Designing a minibinder for a DUF2203 family protein

The target, a DUF2203 family protein from Gammaproteobacteria: MRSTNQEIGQRDKLFNLVEAQALLPLVQVITERHRTELMPVKQKLEKMLANDPRRAPFEREFEQIVTRWRGKIELLGATVPGLWVVEFNVGEGWLSWRYPELSLSSFRVAGATLSERQNLARYIEETDPDWAC

The starting binder: MSEEEKKEMEKKLKKLIKEAKTLDELIEMIMYYLKPILPKEEREKVKKKLHEEAVRYLAKQFDDDVLIKYFRKKLRKKA

Computed backbone of the complex, before any changes:
Amino acid sequence: MRSTNQEIGQRDKLFNLVEAQALLPLVQVITERHRTELMPVKQKLEKMLANDPRRAPFEREFEQIVTRWRGKIELLGATVPGLWVVEFNVGEGWLSWRYPELSLSSFRVAGATLSERQNLARYIEETDPDWAC
Amino acid sequence: MSEEEKKEMEKKLKKLIKEAKTLDELIEMIMYYLKPILPKEEREKVKKKLHEEAVRYLAKQFDDDVLIKYFRKKLRKKA
């Protein structure tokens, strides 16, 4: 069974390593901006009890910011399997980036969970994949 | 570098930014001036750093939507 991130229109674009690396700085900037926008909303929610009636508008704002961020990432052809996690489909798996990582350093094979990401450089060394040329 | 030399370099960089048709073209133009003073083994590292800085610089000048449109167009040409 394929992961749910396969359902987000990503079949139109397979990346190679060079293409993903070239996009990463833009992904990082977009992500940093939305994370900065989200921070005061998150802080407000953290100070409220779970049943506080004033939570609803902040929860909506939280969701709106995340949805906007995810939409921008998806316009670039990448996928979002989790908050502040961006992945680039290479066919057999994904080049995986999580804020605030400085580079693409993780690989997630098809069928693996986000906690099962492996070291990208080692994967490339061991398998010599076509997309890492 | 004198103040006159700094102003001339800034003017040249601004012109290159306006005339470059792609981010890759901008990076290669800048690398043309840097290569004579860089060891060969460091040129790819510097090129990657320039790309990061150029994207961050452009992000200060343009909204995300403008940059996304540019990169989507570039990706379609390579697909």

The site is a helical surface where the target's L23, P25, L26, V29, I30, L75 and L76 form a nonpolar patch, bordered by the positively charged R33 and K72. The binder meets it with its second helix, including H51, V55 and A59, and its third, including D64, I68 and F71. Nothing here is measured experimentally: all structures and binding effects are computed. Each round makes substitutions in the parent, the best binder so far, and is compared with it.

Round 1. What does E52→K/V55→L/I68→N do to the starting design? Result: predicted affinity falls sharply, and the parent stays. The variant has no reliable placement on the target. In the parent, binder E52 and V55 lie against target P25, while I68 nestles among target I30, K72, L75 and L76. Putting polar asparagine in that largely greasy hollow is a plausible cause, though the charge reversal and the larger leucine may contribute.

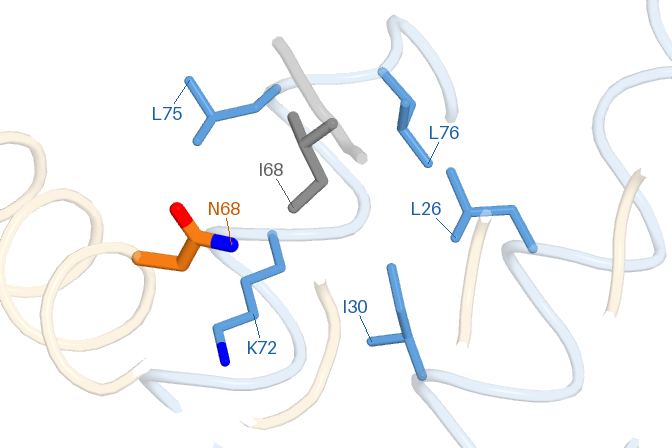
I68→N laid onto the parent's pose near target L26, I30, K72, L75 and L76, with the old side chain gray, the new one orange and target residues blue. Throughout, dashed lines are the polar contacts of just the one model drawn; a bond that most other predictions lack is treated as absent in the text.

Round 2. How does L26→Q/K60→A/L75→R fare, with a substitution in each of the binder's first three helices? Result: a large rise in predicted affinity makes this the new parent. Binder L75 rested on target L23; arginine instead lies along target K13 and F15 and hydrogen-bonds to the backbone of Q10 and K13. Binder K48 also gains a hydrogen bond to target Q21, while H51 leaves target P25. Position 26 stays off the interface and position 60 only grazes target R33, so the arginine's reach is the likeliest explanation, although it is not tested alone.

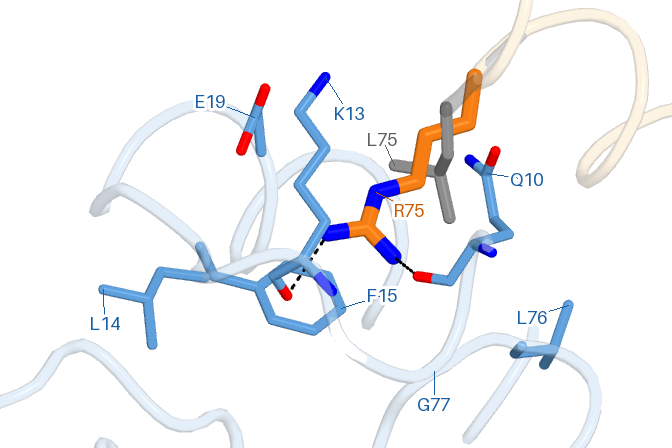
L75→R with target Q10, K13, L14 and F15.

Round 3. What follows from replacing three arginines through R56→S/R75→L/R76→N? Result: predicted affinity drops steeply, and the variant is discarded. No dependable binding geometry emerges. In the parent, binder R56 hydrogen-bonds to target Q28, touches V29 and pairs with E32, while binder R75 and R76 reach the stretch around target Q10. Shorter side chains probably cannot span these gaps, but the losses cannot be weighed separately.

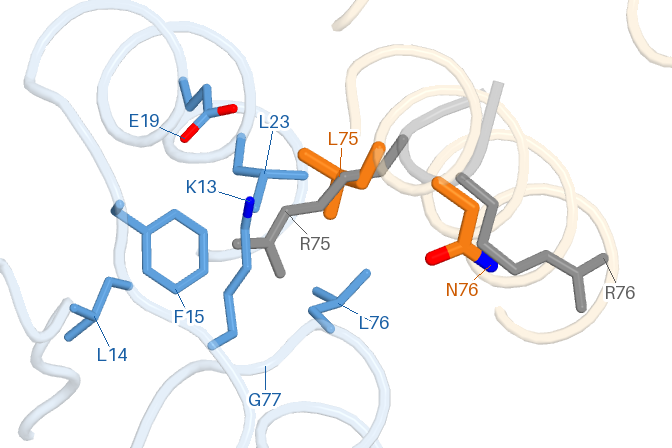
R75→L/R76→N with target K13, L14, F15 and L23.

Round 4. Where does H51→Y/D64→Y/R76→I lead? Result: to a large fall in predicted affinity, so the parent is kept. The binder adopts a different pose in which none of the new residues holds the target. Binder H51 has no persistent contact in this parent and R76 leans on target Q10, but D64 touches target I30 and forms salt bridges with R33 and K72. Losing a negative charge between these positive residues may be the main cost.

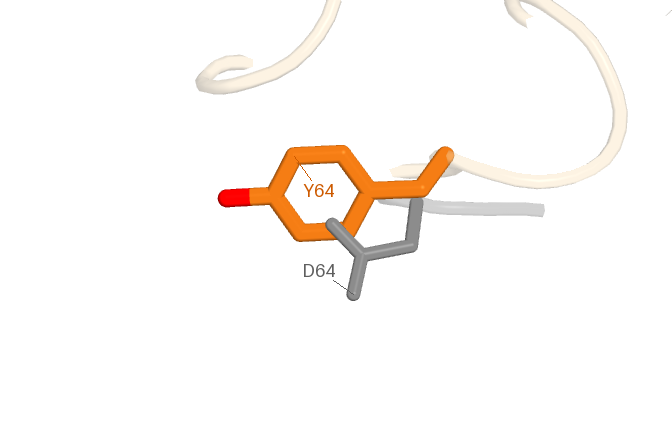
D64→Y with the old binder laid onto the new pose, where no target residue is close enough to be drawn.

Round 5. What is the effect of L16→A/E52→G/K69→E/R76→A? Result: predicted affinity rises, and all four substitutions pass into the new parent. Binder positions 16 and 69 have no lasting target contact, while trimming E52 and R76 leaves only faint contact with target P25 and Q10, respectively. The contacts do not explain the gain, but they suggest that neither long side chain is essential.

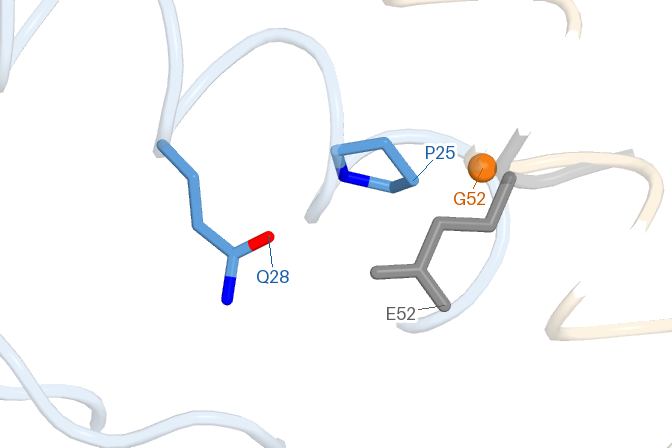
E52→G with target P25 and Q28.

Round 6. How does K48→L/L67→M/R75→M compare with the parent? Result: predicted affinity goes up, and this variant becomes the parent. Binder K48, by now only brushing target Q21, gives way to a leucine that sits against it. M67 keeps the contact L67 made with target L26. M75 settles on target L76, giving up arginine's backbone hydrogen bonds and contact with F15 but also its closeness to the like-charged K13. Elsewhere, binder R56 loses target V29 and E32, and R72 no longer leans on target L75. Better nonpolar packing may outweigh these losses, though no single substitution can be credited.

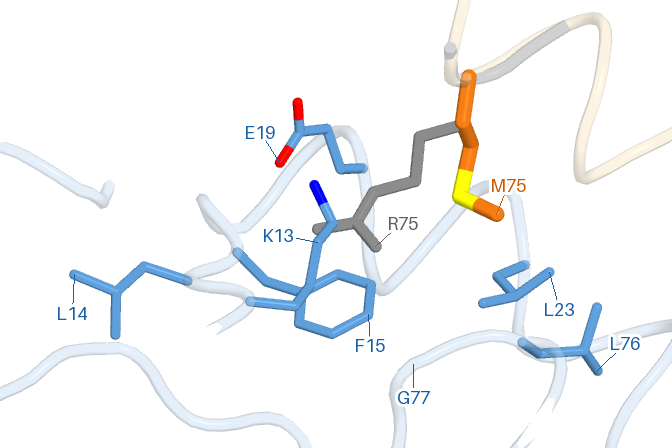
R75→M with target K13, F15, L23 and L76.

Round 7. What happens with H51→F/A60→G/F62→Y/D64→L? Result: predicted affinity falls a long way, and the parent stands. Binder L64 touches target I30 and R33 but cannot form aspartate's salt bridges, and F51 cannot make histidine's hydrogen bond to the backbone of target A22. Positions 60 and 62 have little contact before or after. The pose shifts and binder M75 leaves target L76, suggesting that nonpolar contact is a poor replacement for these polar links.

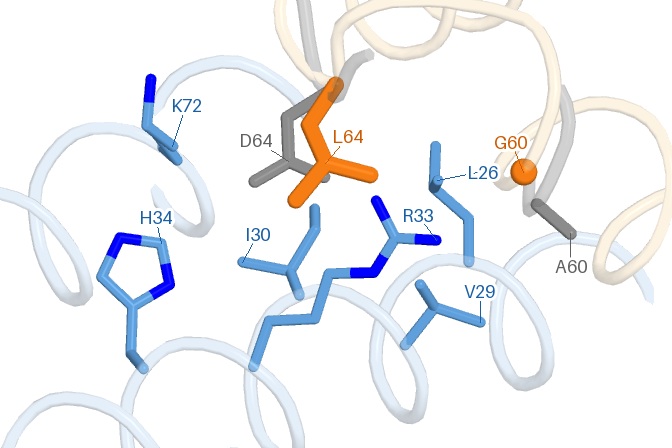
D64→L/A60→G with target I30, R33, H34 and K72.

Round 8. What comes of D64→Q/I68→Y/F71→Y/R72→N, all in the binder's third helix? Result: predicted affinity plunges, and nothing is carried forward. The binder finds no trustworthy position. Glutamine lacks the charge of D64, tyrosine may crowd the hollow that I68 fills, and F71 gains a hydroxyl beside target L23 and L26. Asparagine is probably too short for R72's hydrogen bond to the backbone of target L75. Any of these could contribute.

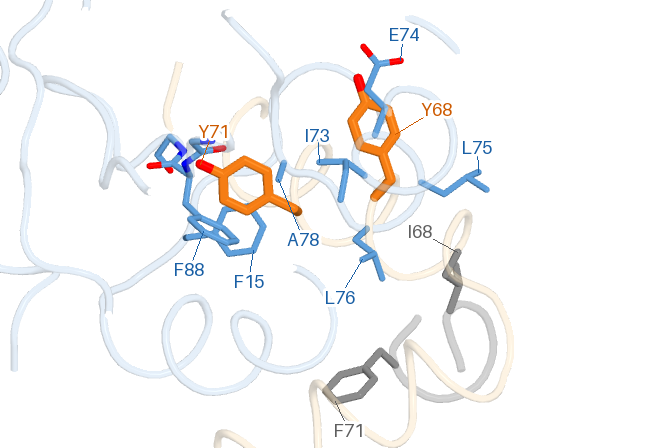
I68→Y/F71→Y laid onto the parent's pose, with target F15, E74, L75 and L76 among the residues drawn.

Round 9. How does the binder respond to Y57→W/D63→G/M75→R? Result: with a steep fall in predicted affinity, leaving the parent in place. Binder R75 trades target L76 for K13 and F15, R56 gains target P25 and V29, and H51 loses its hydrogen bond to target A22. W57 stays off the target, and G63 just skims target R33. These contacts hardly account for so large a drop; the bulkier tryptophan or the flexible glycine in the loop before the third helix may disturb the binder itself.

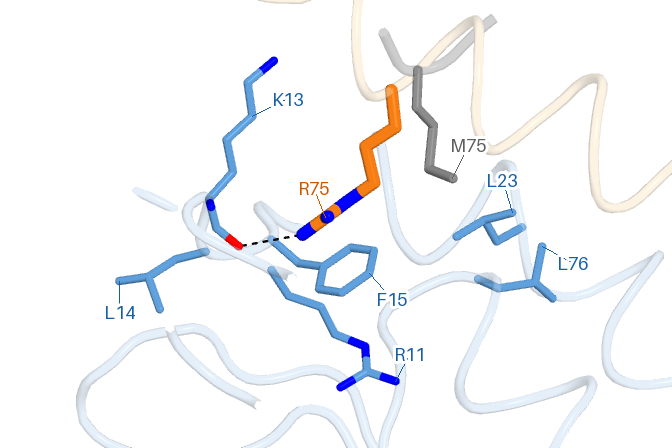
M75→R with target K13, L14, F15 and L76.

Round 10. What about I17→T/M75→R/A79→R? Result: predicted affinity is essentially unchanged, so the parent is retained. Binder positions 17 and 79 remain clear of the target. R75 hydrogen-bonds to the backbone of target L14 and rests on F15, and R56 regains target V29. This seems an even exchange for methionine's contact with target L76, making arginine an unlikely sole cause of the fall in round 9.

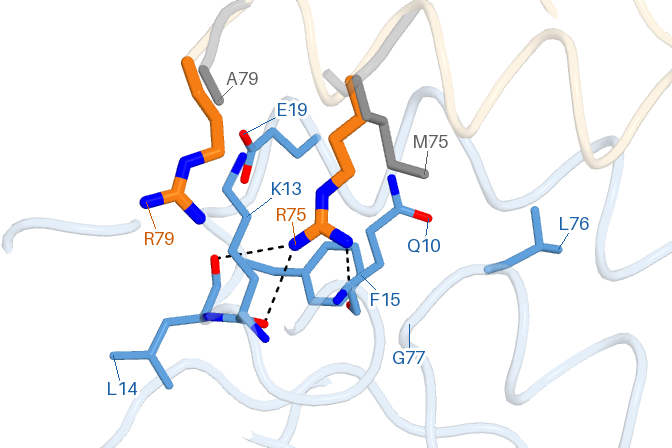
M75→R/A79→R with target Q10, L14, F15 and L76.

Round 11. Does E53→K/F62→Y/M75→R change anything? Result: predicted affinity holds about level, and the parent stays. Binder position 53 is off the interface, and 62 still only grazes target R33. R75 bonds to the backbone of target K13 and L14, though near the positive charge of K13, and the contacts binder R56 and R72 lost in round 6 return. Arginine and methionine again look comparable, which suggests that round 6 owes its gain more to L48 or M67.

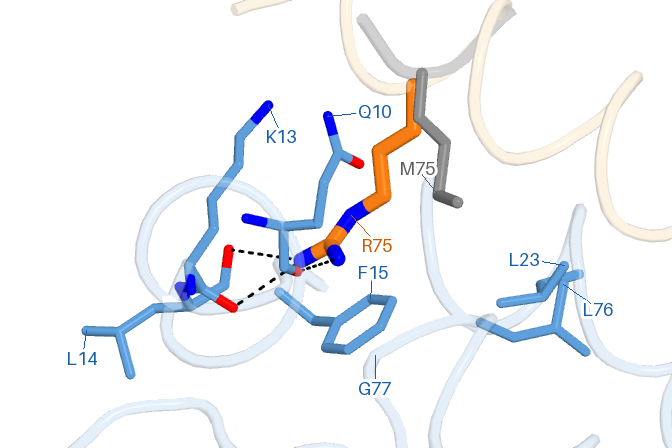
M75→R with target K13, L14, F15 and L76.

Round 12. What does A59→S/F71→Y/R72→A/M75→F bring? Result: predicted affinity falls, and the substitutions are dropped. Binder S59 preserves alanine's contacts with target V29 and R33. Y71 stays against target L23 and L26 and adds a hydrogen bond to the backbone of A22. However, A72 loses the bond to the backbone of target L75, and F75 moves from target L76 to L23. The new bond apparently does not compensate for a looser hold on that end of the patch.

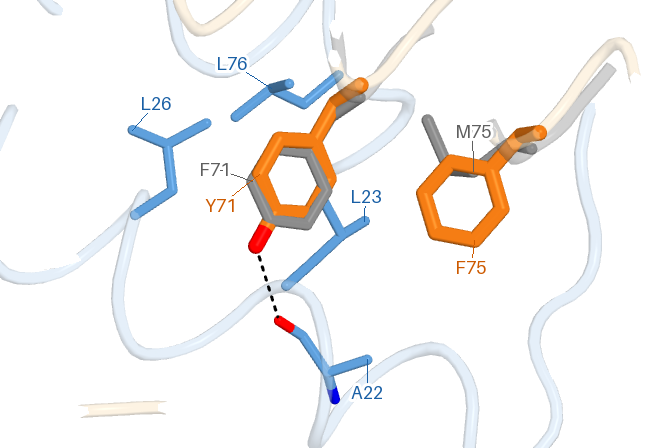
F71→Y/M75→F with target A22, L23, L26 and L76.

Round 13. How does V55→T/A60→Q/F62→Y turn out? Result: there is little change in predicted affinity, and the parent remains. Threonine, branched like valine, keeps binder position 55 against target P25 and L26, while positions 60 and 62 stay at the fringe of target R33. Binder H51 loses its hold on target A22, so that contact appears dispensable here.

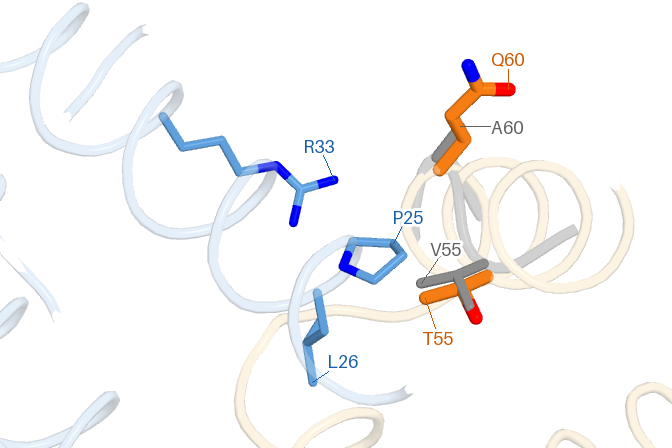
V55→T/A60→Q with target P25, L26 and R33.

Round 14. What is the outcome of A60→E/D64→Y/F71→M? Result: predicted affinity is far lower, and the variant is set aside. Binder Y64 touches target I30, R33, H34 and K72 and hydrogen-bonds to H34, but aspartate's salt bridges are gone. E60 scarcely reaches target R33, and M71 keeps target L23 and L26. Binder D65 now pairs with target K72, while H51 and A59 lose their hydrogen bonds. Broader contact seems not to replace a well-placed charge, though losing the ring at 71 may also matter.

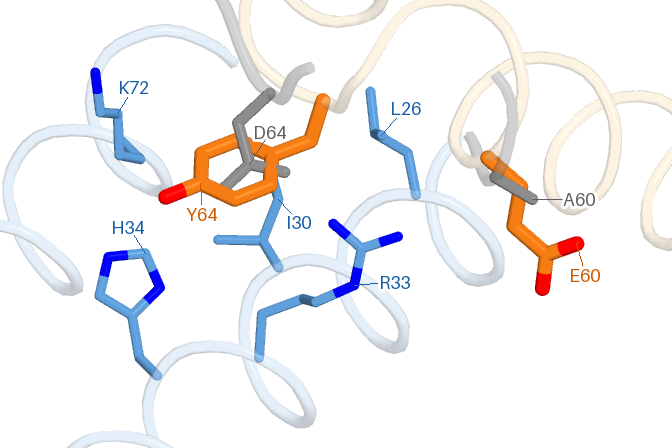
D64→Y/A60→E with target I30, R33, H34 and K72.

Round 15. What does R56→D/D64→V/I68→S do? Result: predicted affinity falls heavily, and the parent is unchanged. No credible pose is found. Binder position 56 loses the arginine that bonds to target Q28 and brings a negative charge toward E32. Valine cannot pair with target R33 or K72, and small, polar serine probably leaves the hollow at target I30, L75 and L76 underfilled. Their individual costs are unknown.

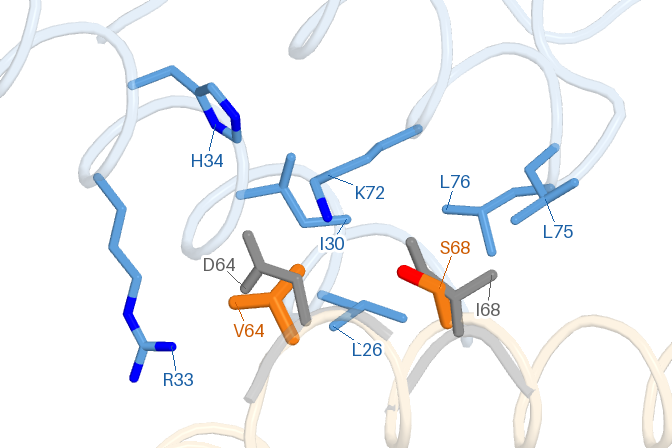
D64→V/I68→S with target I30, R33, K72, L75 and L76.

Round 16. How does A60→V/D65→S/F71→Y perform? Result: a large drop in predicted affinity keeps the parent in place. Binder Y71 still meets target L23 and L26, V60 remains marginal to target R33, and S65 loses aspartate's faint contact with target K72. Binder H51 leaves target A22, and D64 leaves target I30. These modest changes do not fully explain the drop; the added hydroxyl may unsettle the packing, or the lost charge may matter more than its contact suggests.

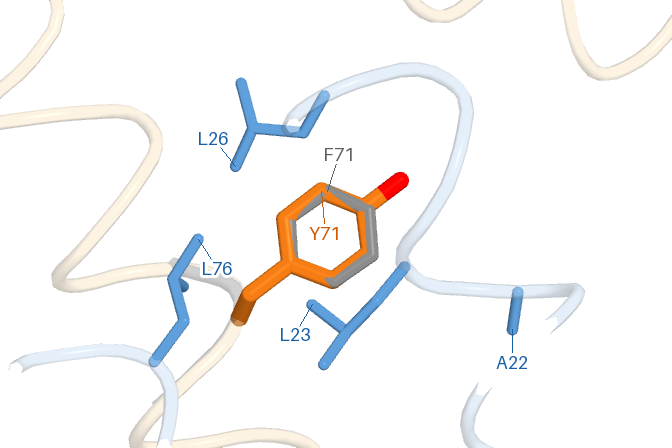
F71→Y with target A22, L23, L26 and L76.

The best design overall comes from round 6, carries forward rounds 2 and 5, and has far higher predicted affinity than the start: MSEEEKKEMEKKLKKAIKEAKTLDEQIEMIMYYLKPILPKEEREKVKLKLHGEAVRYLAAQFDDDVMIEYFRKKMAKKA

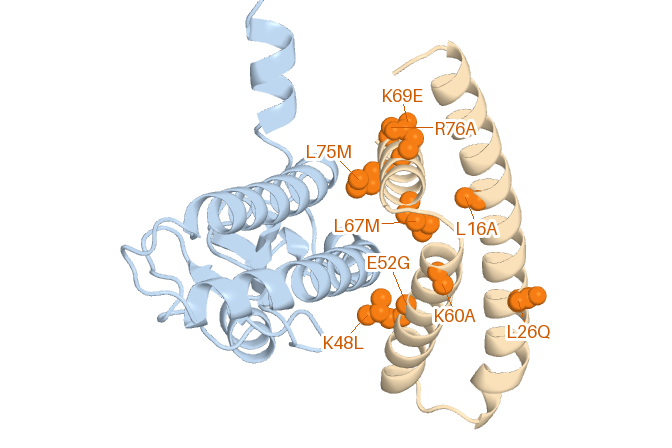
The whole final complex, with the target pale blue, the binder pale orange and side chains that differ from the start as orange spheres.

The predictions favor a nonpolar center with a negative charge at its edge, although every substitution is tested in combination. Binder D64 pairs with target R33 and K72, I68 fills the hollow at target I30, L75 and L76, and F71 covers target L23 and L26. Every variant that replaces one of these three has lower predicted affinity.

Around them, the predictions favor leucine at binder position 48 against target Q21, methionine at 67 against target L26, valine or threonine at 55 against target P25, and a small residue at 59 beside target V29. Position 75 suits a long, flexible side chain, either methionine on target L76 or arginine reaching target F15. Binder R56 and R72 supply hydrogen bonds worth keeping, whereas 52 and 76 can be small. The substitutions to avoid are uncharged residues at 64, polar or bulky ones at 68, and tyrosine at 71, even when they offer new contacts.